An antibody Fv against a small secreted protein from Pseudomonadota

The starting design was an antibody Fv that sat across a helical, largely basic surface of its target, a small secreted protein from Pseudomonadota. Every binding outcome here came from a prediction of the interface, and the structures too were computed rather than measured.

Target sequence: MKILKSAAIAFSLTVAMGSFSTAAVAESDPGRISHSPIDVIAEVDARIDEALTAINNGAEDADVAALIKKARDFTKELNANDKVARETAKVRTHLKDAEKAAKTADLTGSKEHLEKAKQSNQGLKSFL

Starting design: VH: QITLKESGPTLVKPTQTLTLTCTFSGFSLSTSGVYVSWIRQPPGKALEWLASIDSRDDKDYNPSLKSRLTVTKDTSKNQVVLTMTNMDPVDTATYYCAREVRFTLRYWGQGTLVTVSS VL: DIQMTQSPSSLSTSVGDRVTITCRASQDIDYFLAWYQQKPGKAPKLLIYDAKKLQSGVASRFSGSGSGTDFTFTISSLQPEDVATYFCQQADTGYFTFGQGTKLEIK

Folding the sequences together gives this model.
Amino acid sequence: MKILKSAAIAFSLTVAMGSFSTAAVAESDPGRISHSPIDVIAEVDARIDEALTAINNGAEDADVAALIKKARDFTKELNANDKVARETAKVRTHLKDAEKAAKTADLTGSKEHLEKAKQSNQGLKSFL
Amino acid sequence: QITLKESGPTLVKPTQTLTLTCTFSGFSLSTSGVYVSWIRQPPGKALEWLASIDSRDDKDYNPSLKSRLTVTKDTSKNQVVLTMTNMDPVDTATYYCAREVRFTLRYWGQGTLVTVSS
Amino acid sequence: DIQMTQSPSSLSTSVGDRVTITCRASQDIDYFLAWYQQKPGKAPKLLIYDAKKLQSGVASRFSGSGSGTDFTFTISSLQPEDVATYFCQQADTGYFTFGQGTKLEIK
């Protein structure tokens, strides 16, 4: 649709945009160009590990839940294809369950869900 | 430019099977992770998702209609086909095909009205 | 299954007025909610995705907000061309569910 806000010219791909920022496009709609899919999968994996390490080190339930939320929120940066999007929703479900468990002082359950999330996240590469 | 277009009969008798074809251009189902979906809308009523299919023949169906629905594809023809069995007057609706982008239906066909009556 | 409850079902207001439409999900859908505009005889048109992000080419008077279960769609200053039915939609897991729609008319 031609929309008044876009100044009658679709957003263009901007060569000046870095990997950490959303590209503004004046001539086309590139979607959500922010991070490479491989980099997002790796960062989510690292954030899951950070939460697991915090559990192993006796961190408070609230701090564990906050770390899990950071991992879950970063899954939203994964922009590859719609099969990946659907499989990433499974990762988010495990992370939601892990976060709930941490908030109810069930760090054993939280750890179990984090491990499932890690497995599912690592498997995303096969759908790229 | 991505386009989709629905084709098939506009009038079907009760108990008959409806077959609709979505022909699209500007993308291919040979591309990994691309989904085409079927949605219907009875006159004056809400949209109802029916089925989706991707490049790997992964299929999802609306659970309430699953026993009546089949979705298939022909990648070489850029087509997706919906079959719905045992049509009833309550199935009268405009039928759309659409392409999914990040949990939205961004590209839609114009729709085809299918009337089910004697 | 996730149910989407949209309010109001119809609305009649004046050009220039602020329009607010709400959508409630029966369970937490994070921000995976979209808003569509549909004019009679036409296919729906995507306006807003991820609850608050404006689709390319959509006028800035349209906006969305919310997360979790409660979502709001706003037209800051209603224009004559905005007469349409508006729908919310979710698909966090790829199973699409739509609100029943809000028919917007100009008084």
């Amino acid at each position: 649709m031609k929309i008044l806000k876009s100044a009658a010219i679709a957003f263009s791909l901007t060569v000046a945009m870095g990997s950490f920022s959303t590209a503004a496009v004046a001539e086309s709609d590139p979607g959500r160009i922010s991070h490479s899919p491989i980099d997002v999968i790796a960062e989510v994996d690292a954030r899951i590990d950070e939460a697991l390490t915090a559990i192993n080190n006796g961190a408070e339930d609230a701090d564990v839940a906050a770390l899990i939320k950071k991992a879950r929120d970063f899954t939203k940066e994964l922009n590859a294809n719609d099969k990946v999007a659907r499989e990433t929703a499974k990762v988010r479900t495990h992370l939601k369950d892990a976060e709930k468990a941490a908030k109810t002082a069930d760090l054993t359950g939280s750890k179990e869900h984090l491990e499932k999330a890690k497995q599912s996240n690592q498997g995303l590469k096969s759908f790229l | 430019q991505i386009t989709l277009k629905e084709s098939g009969p506009t009038l079907v008798k009760p108990t008959q099977t409806l077959t609709l074809t979505c022909t699209f251009s500007g993308f291919s189902l040979s591309t990994s992770g691309v989904y085409v979906s079927w949605i219907r809308q009875p006159p004056g009523k809400a949209l109802e998702w029916l089925a989706s299919i991707d490049s790997r023949d992964d299929k999802d169906y609306n659970p309430s209609l699953k026993s009546r629905l089949t979705v298939t594809k022909d990648t070489s023809k850029n087509q997706v086909v919906l079959t719905m069995t045992n049509m009833d007057p309550v199935d009268t609706a405009t039928y759309y095909c659409a392409r999914e982008v990040r949990f939205t239906l961004r590209y839609w066909g114009q729709g085809t009205l299918v009337t089910v009556s004697s | 299954d996730i149910q989407m409850t949209q309010s109001p079902s119809s609305l009649s207001t004046s050009v220039g007025d602020r329009v607010t439409i709400t959508c409630r999900a029966s369970q937490d859908i994070d921000y995976f909610l979209a808003w569509y505009q549909q004019k009679p005889g036409k296919a729906p048109k995507l306006l807003i995705y991820d609850a608050k992000k404006l689709q390319s080419g959509v006028a800035s008077r349209f906006s969305g907000s919310g997360s979790g279960t409660d979502f709001t769609f706003t037209i800051s200053s209603l224009q004559p061309e905005d007469v349409a039915t508006y729908f919310c939609q979710q698909a966090d897991t790829g199973y699409f569910t739509f609100g029943q729609g809000t028919k917007l008319e100009i008084k």

Numbering is sequential along each chain, and residues without a VH or VL label belong to the target. VH Y35 lay against D82, K83 and R86, while VH D58 formed a salt bridge with K83, and VH D60 and VH E100 both paired with R86. Alongside, VL D30 paired with R72 and K76, and VL D92 with R92 and K96. This design served as the first parent sequence, the running best from which variants were made.

The variant VH Y35G/R102Y with VL Y31N was predicted to bind far more weakly. It removed the rings resting on D82, K83, R86 and K76, along with an arginine that hydrogen-bonded to N79. No reliable pose emerged, so lost packing was a plausible cause but could not be traced to one replacement.

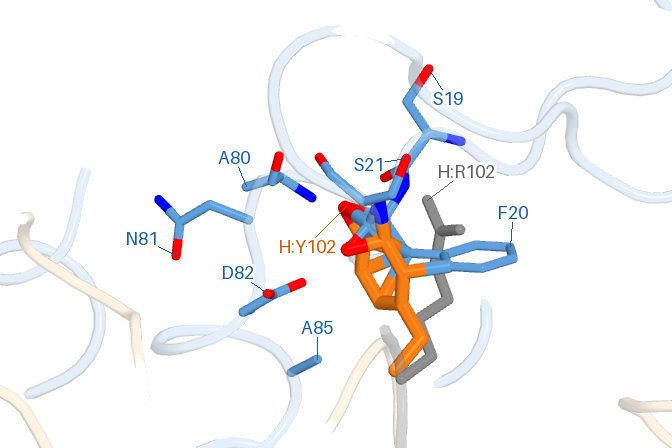
VH R102Y near N81, D82 and A85, with the old side chain gray, the new one orange and target residues blue. Here and below, any dashes link polar atoms that lie close in one sampled model; only those that persist from model to model count as bonds in the text.

VH Y35R/R56K/V101G scored far below the parent sequence, and its placement was uncertain. An arginine at VH 35 would have faced K83 and R86, which suggested charge repulsion. The hydrogen bond from VH R56 to the S126 backbone was also at risk, and the glycine may have loosened its loop.

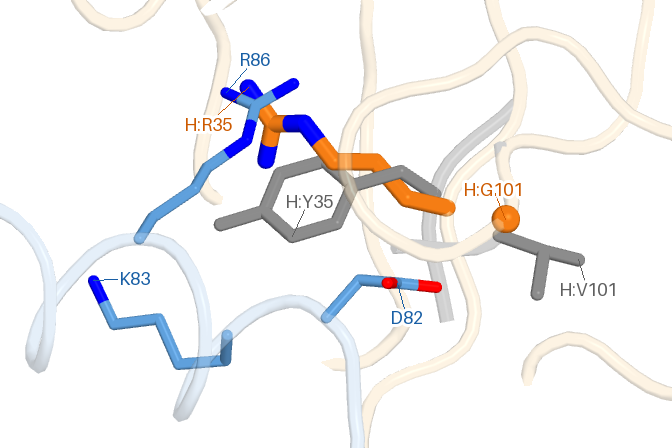
VH Y35R/V101G laid onto the parent pose, beside D82, K83 and R86.

Combining VH Y35H with VL Y31N/Y49W was expected to reduce affinity sharply. Two packing tyrosines became smaller polar residues, whereas VL Y49, in the framework, had made no lasting contact. Again the complex could not be modelled with confidence. All three variants so far had replaced VH Y35, though never alone.

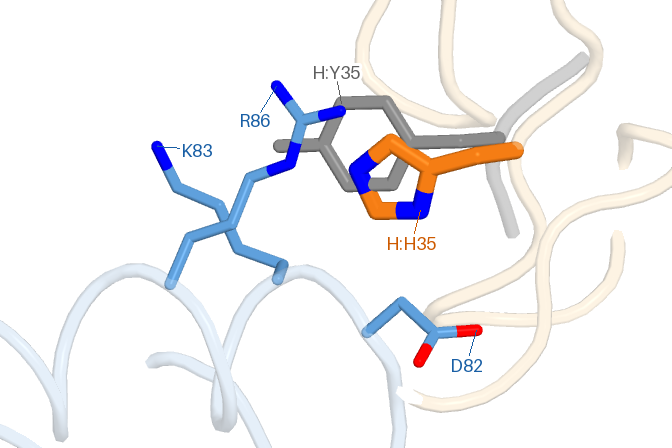
VH Y35H laid onto the parent pose, beside D82, K83 and R86.

VL Y31D/S56D was predicted to bind more tightly and became the parent sequence. VL D31 only grazed K76, where the tyrosine had packed, and VL 56 held no steady contact before or after. The pose shifted, and VH R56 lost its bond to S126. These contacts did not explain the gain, although extra negative charge may have suited the basic surface.

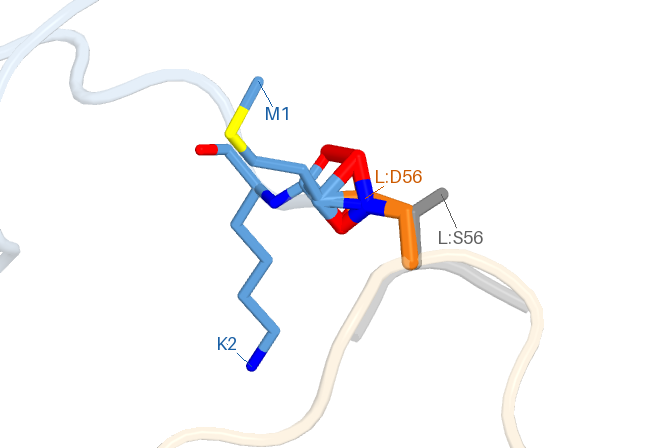
VL S56D with M1 and K2, the old binder laid onto the new pose.

Next, VH E100Q with VL D30S/D92W was predicted to be strongly deleterious. In the parent sequence these three carboxylates had paired with R86, with R72, and with R92 and K96, respectively. The variant had no dependable pose, probably because salt bridges were removed across the whole site at once.

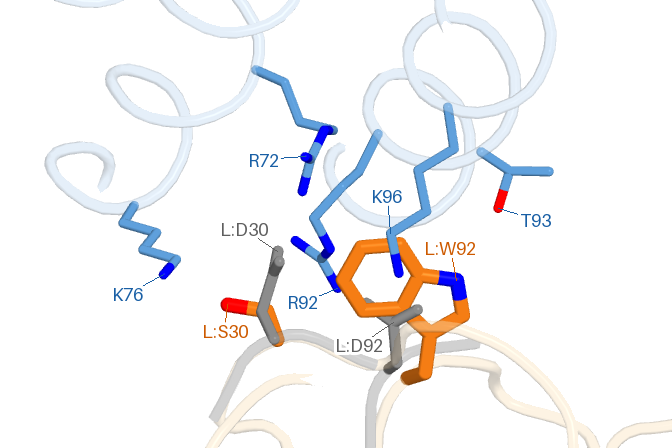
VL D30S/D92W laid onto the parent pose, near R72, K76, R92 and K96.

VL I29G/D56S/T93V was predicted to be neutral and was not kept. The residues at VL 29 and VL 93 stayed in marginal contact, while the restored VL S56 met target G31 in a shifted pose. VL D30 gained a salt bridge to R92 but stopped packing against K76, so gains and losses may have cancelled.

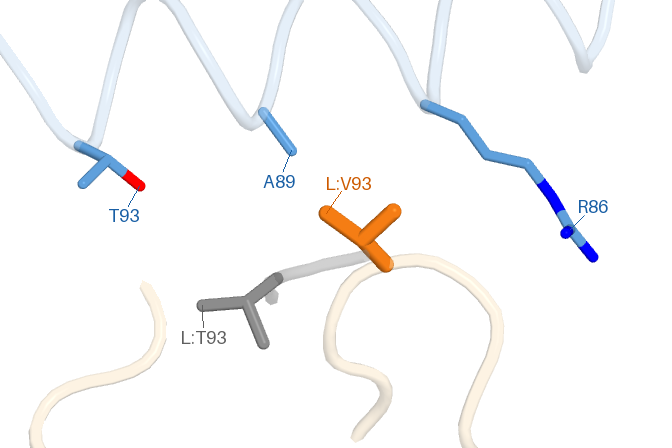
VL T93V near R86, A89 and T93.

VH D54F/F103T with VL T93N scored above the parent sequence and took its place. VH F54 packed against K83, which the aspartate had hardly reached; a ring can lie along the hydrocarbon part of a lysine. VH T103 gave up the phenylalanine's packing on A85, R86 and A89, and VL N93 remained peripheral. As the pose moved, VH R56 gained a hydrogen bond to the F127 backbone, and the VL G94 backbone gained one to R86. Any of the three replacements could have contributed.

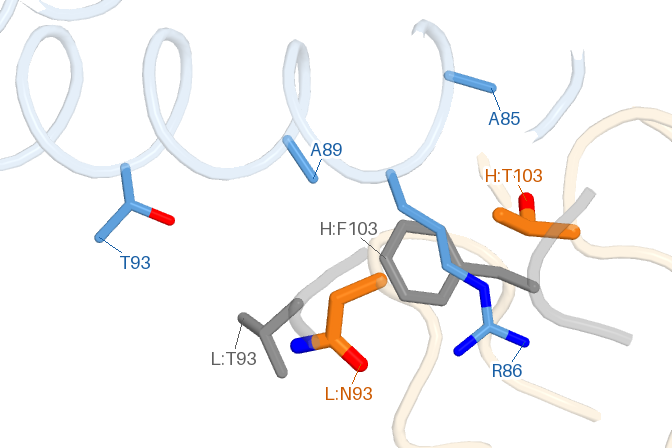
VH F103T and VL T93N near A85, R86, A89 and T93.

VH Y35S/L105F with VL D31Y scored about level with the parent sequence, which was retained. VH S35 lost the tyrosine's contacts, VH 105 stayed clear of the target, and VL Y31 traded a salt bridge with K76 for packing. In the altered pose VH F54 reached R86, perhaps covering for the missing tyrosine.

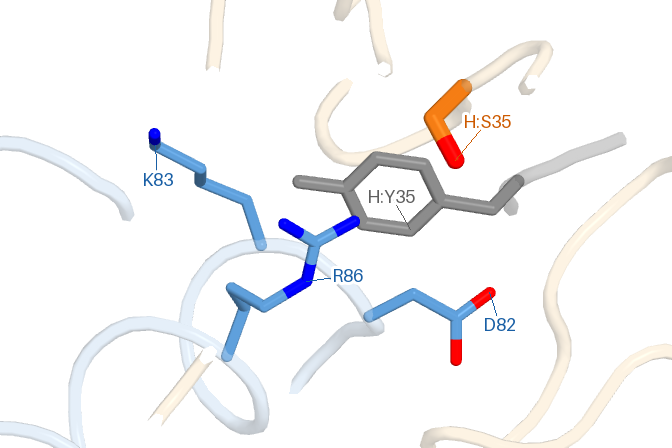
VH Y35S beside D82, K83 and R86.

VH Y35S with VL I29V/D31Y was expected to enhance affinity and was carried forward. This time VH S35 sat against D82 and hydrogen-bonded to it through both backbone and side chain, a good match of hydroxyl to carboxylate. The pose shifted, VH F54 also met D82, and VH D60 took over the K83 salt bridge from VH D58. VL Y31 again rested on K76, while VL V29, like the isoleucine, only brushed K96. This variant differed from the previous one just at VL 29 and VH 105, so the serine's role apparently depended on its surroundings.

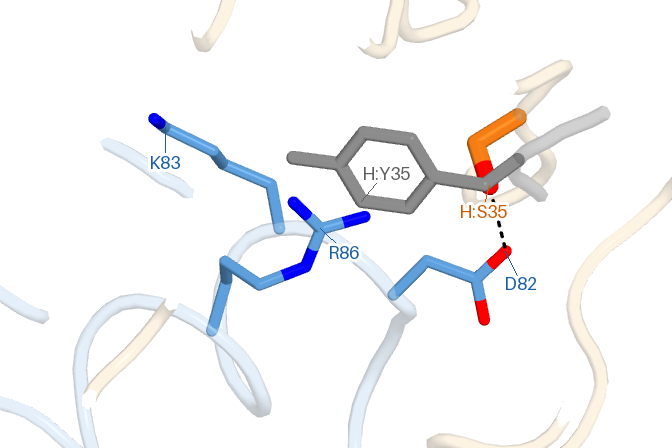
VH Y35S with D82, K83 and R86.

VL D28Y/N93W/G94E was predicted to bind much more weakly than this new parent sequence. VL Y28 kept the aspartate's contacts with K96 but lost its salt bridge to R72. VL W93 added packing on T93 and K96, and VL E94 on K90, yet VH S35 lost its side-chain bond to D82. Added bulk in one chain may have disturbed the fit of the other.

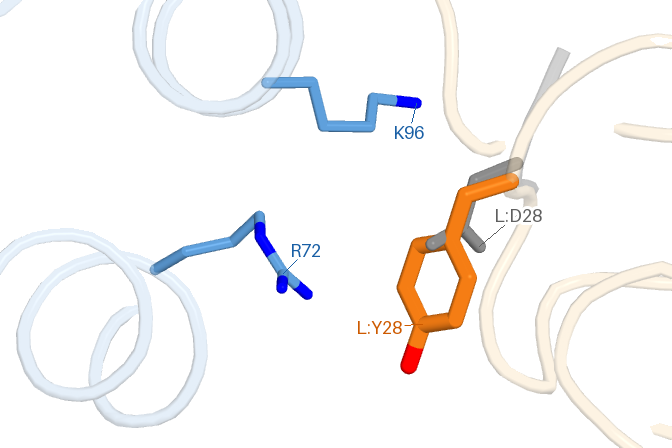
VL D28Y near R72 and K96.

The pair VH S35G and VL N93V scored far below the parent sequence. Glycine had no hydroxyl to offer, and the contacts of VH 35 with D82 disappeared, while VL V93 stayed at the fringe. Salt bridges formed elsewhere with K83 and K90, but the one from VL D28 to R72 broke. Losing the serine seemed the likelier cause, though it was not isolated.

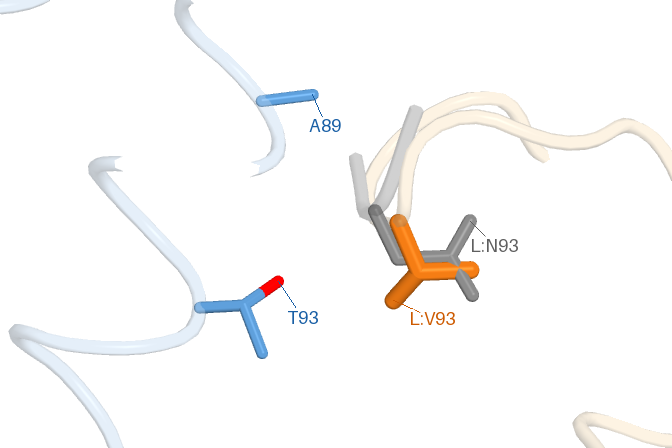
VL N93V near A89 and T93.

VH D60F with VL D28E/Y31W was expected to reduce affinity greatly. VH F60 lay against R86 but could not replace the salt bridges to K83 and R86, and the shifted pose cost VH S35 its side-chain bond to D82. The VL replacements preserved most of their contacts. The charge at VH 60 therefore appeared valuable, despite the nearby acid E87.

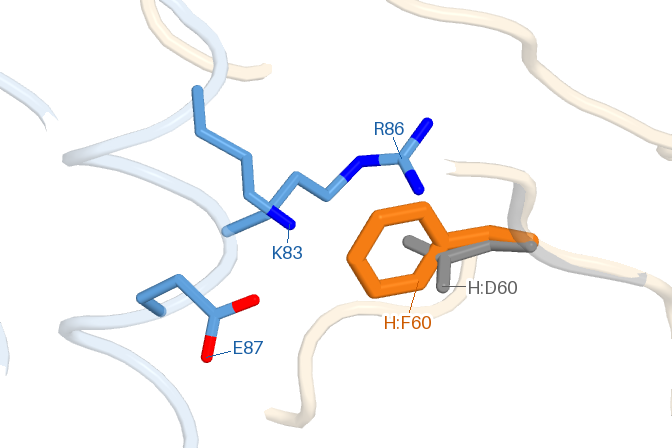
VH D60F near K83, R86 and E87, the old binder laid onto the new pose.

For VL D30T/F32N/D92M, the predicted effect was strongly deleterious. VL T30 lost the salt bridge to K76, and VL N32 lost the ring's packing on K76 and R92. VL M92 lay along R92 and made a backbone hydrogen bond to T93, but paired with neither R92 nor K96. Neutral side chains seemed a poor exchange on this basic patch.

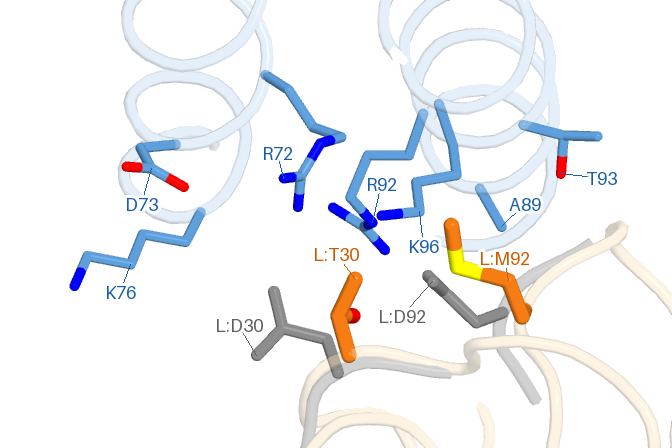
VL D30T/D92M near R72, K76, R92, T93 and K96.

VH F54N/D60Q with VL D30Q was predicted to bind far more weakly, and no convincing pose was found. Amides replaced the ring that covered D82, K83 and R86 and two acids that paired with K83, R86 and K76. They could still offer hydrogen bonds, but presumably too little surface and no attracting charge.

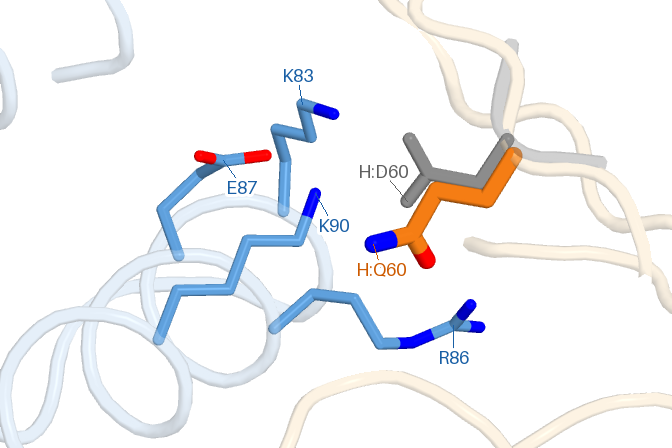
VH D60Q laid onto the parent pose, near K83, R86, E87 and K90.

VH R102Y with VL G94Q scored far below the parent sequence. Both positions had been in slight contact and now made more: VH Y102 packed against N81 and bonded through its backbone to D82, and VL Q94 engaged R86 and K90. The pose moved, and VL D92 lost its backbone bond to K96, but the contacts did not account for so large a drop.

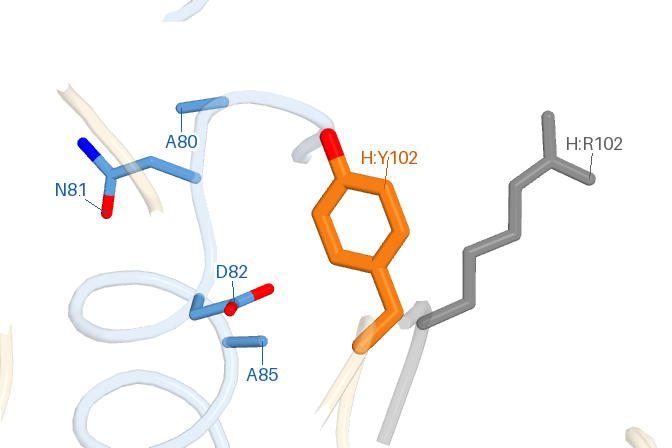
VH R102Y near A80, N81, D82 and A85.

VH S35N with VL D92W was predicted to be highly deleterious. It put a larger amide where serine had fitted against D82, and a bulky neutral ring where aspartate had paired with R92 and K96. Either could have been responsible, and the pose was too uncertain to tell.

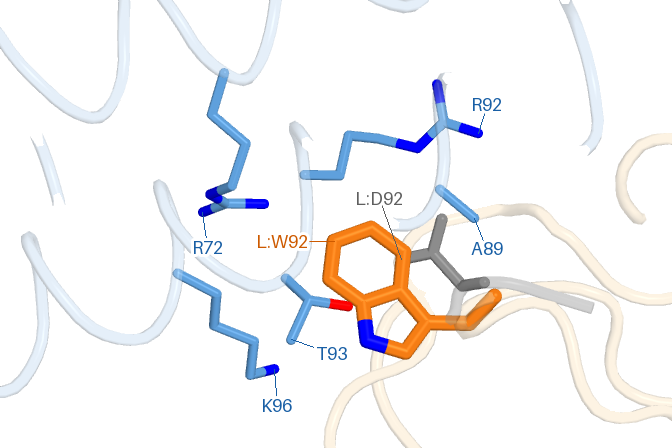
VL D92W near R92, T93 and K96.

The best design overall carried VH Y35S/D54F/F103T and VL I29V/S56D/T93N, with VL 31 back at its original tyrosine. It was predicted to bind far more tightly than the start, through a confidently modelled interface.

Final design: VH: QITLKESGPTLVKPTQTLTLTCTFSGFSLSTSGVSVSWIRQPPGKALEWLASIFSRDDKDYNPSLKSRLTVTKDTSKNQVVLTMTNMDPVDTATYYCAREVRTTLRYWGQGTLVTVSS VL: DIQMTQSPSSLSTSVGDRVTITCRASQDVDYFLAWYQQKPGKAPKLLIYDAKKLQDGVASRFSGSGSGTDFTFTISSLQPEDVATYFCQQADNGYFTFGQGTKLEIK

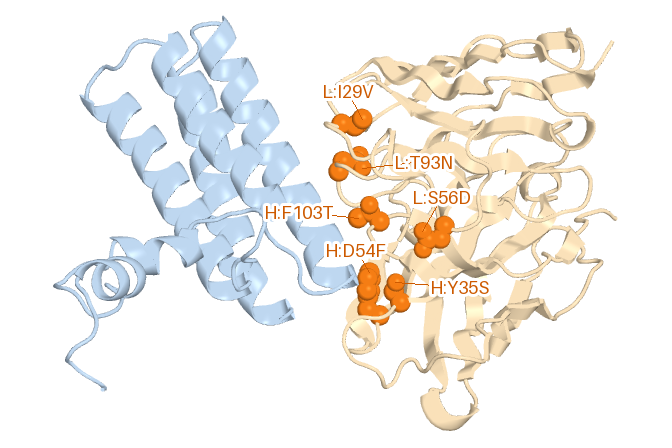
The final complex, with the target pale blue, the binder pale orange and side chains that differ from the start as orange spheres.

Taken together, the predictions favored carboxylates facing the target's basic residues: VH D60 at K83 and R86, VH E100 at R86, VL D28 at R72, VL D30 at K76, and VL D92 at R92 and K96. Among these they favored aromatic packing, from VH F54 over D82, K83 and R86 and from VL F32 over K76 and R92. With VH F54 present, a small hydroxyl at VH 35 suited D82.

The predictions disfavored variants that neutralized those acids, put glycine, arginine, histidine or asparagine at VH 35, or placed larger residues at VL 94, even when new contacts appeared. Because the replacements came in groups, these preferences were better supported as a pattern than at any single position.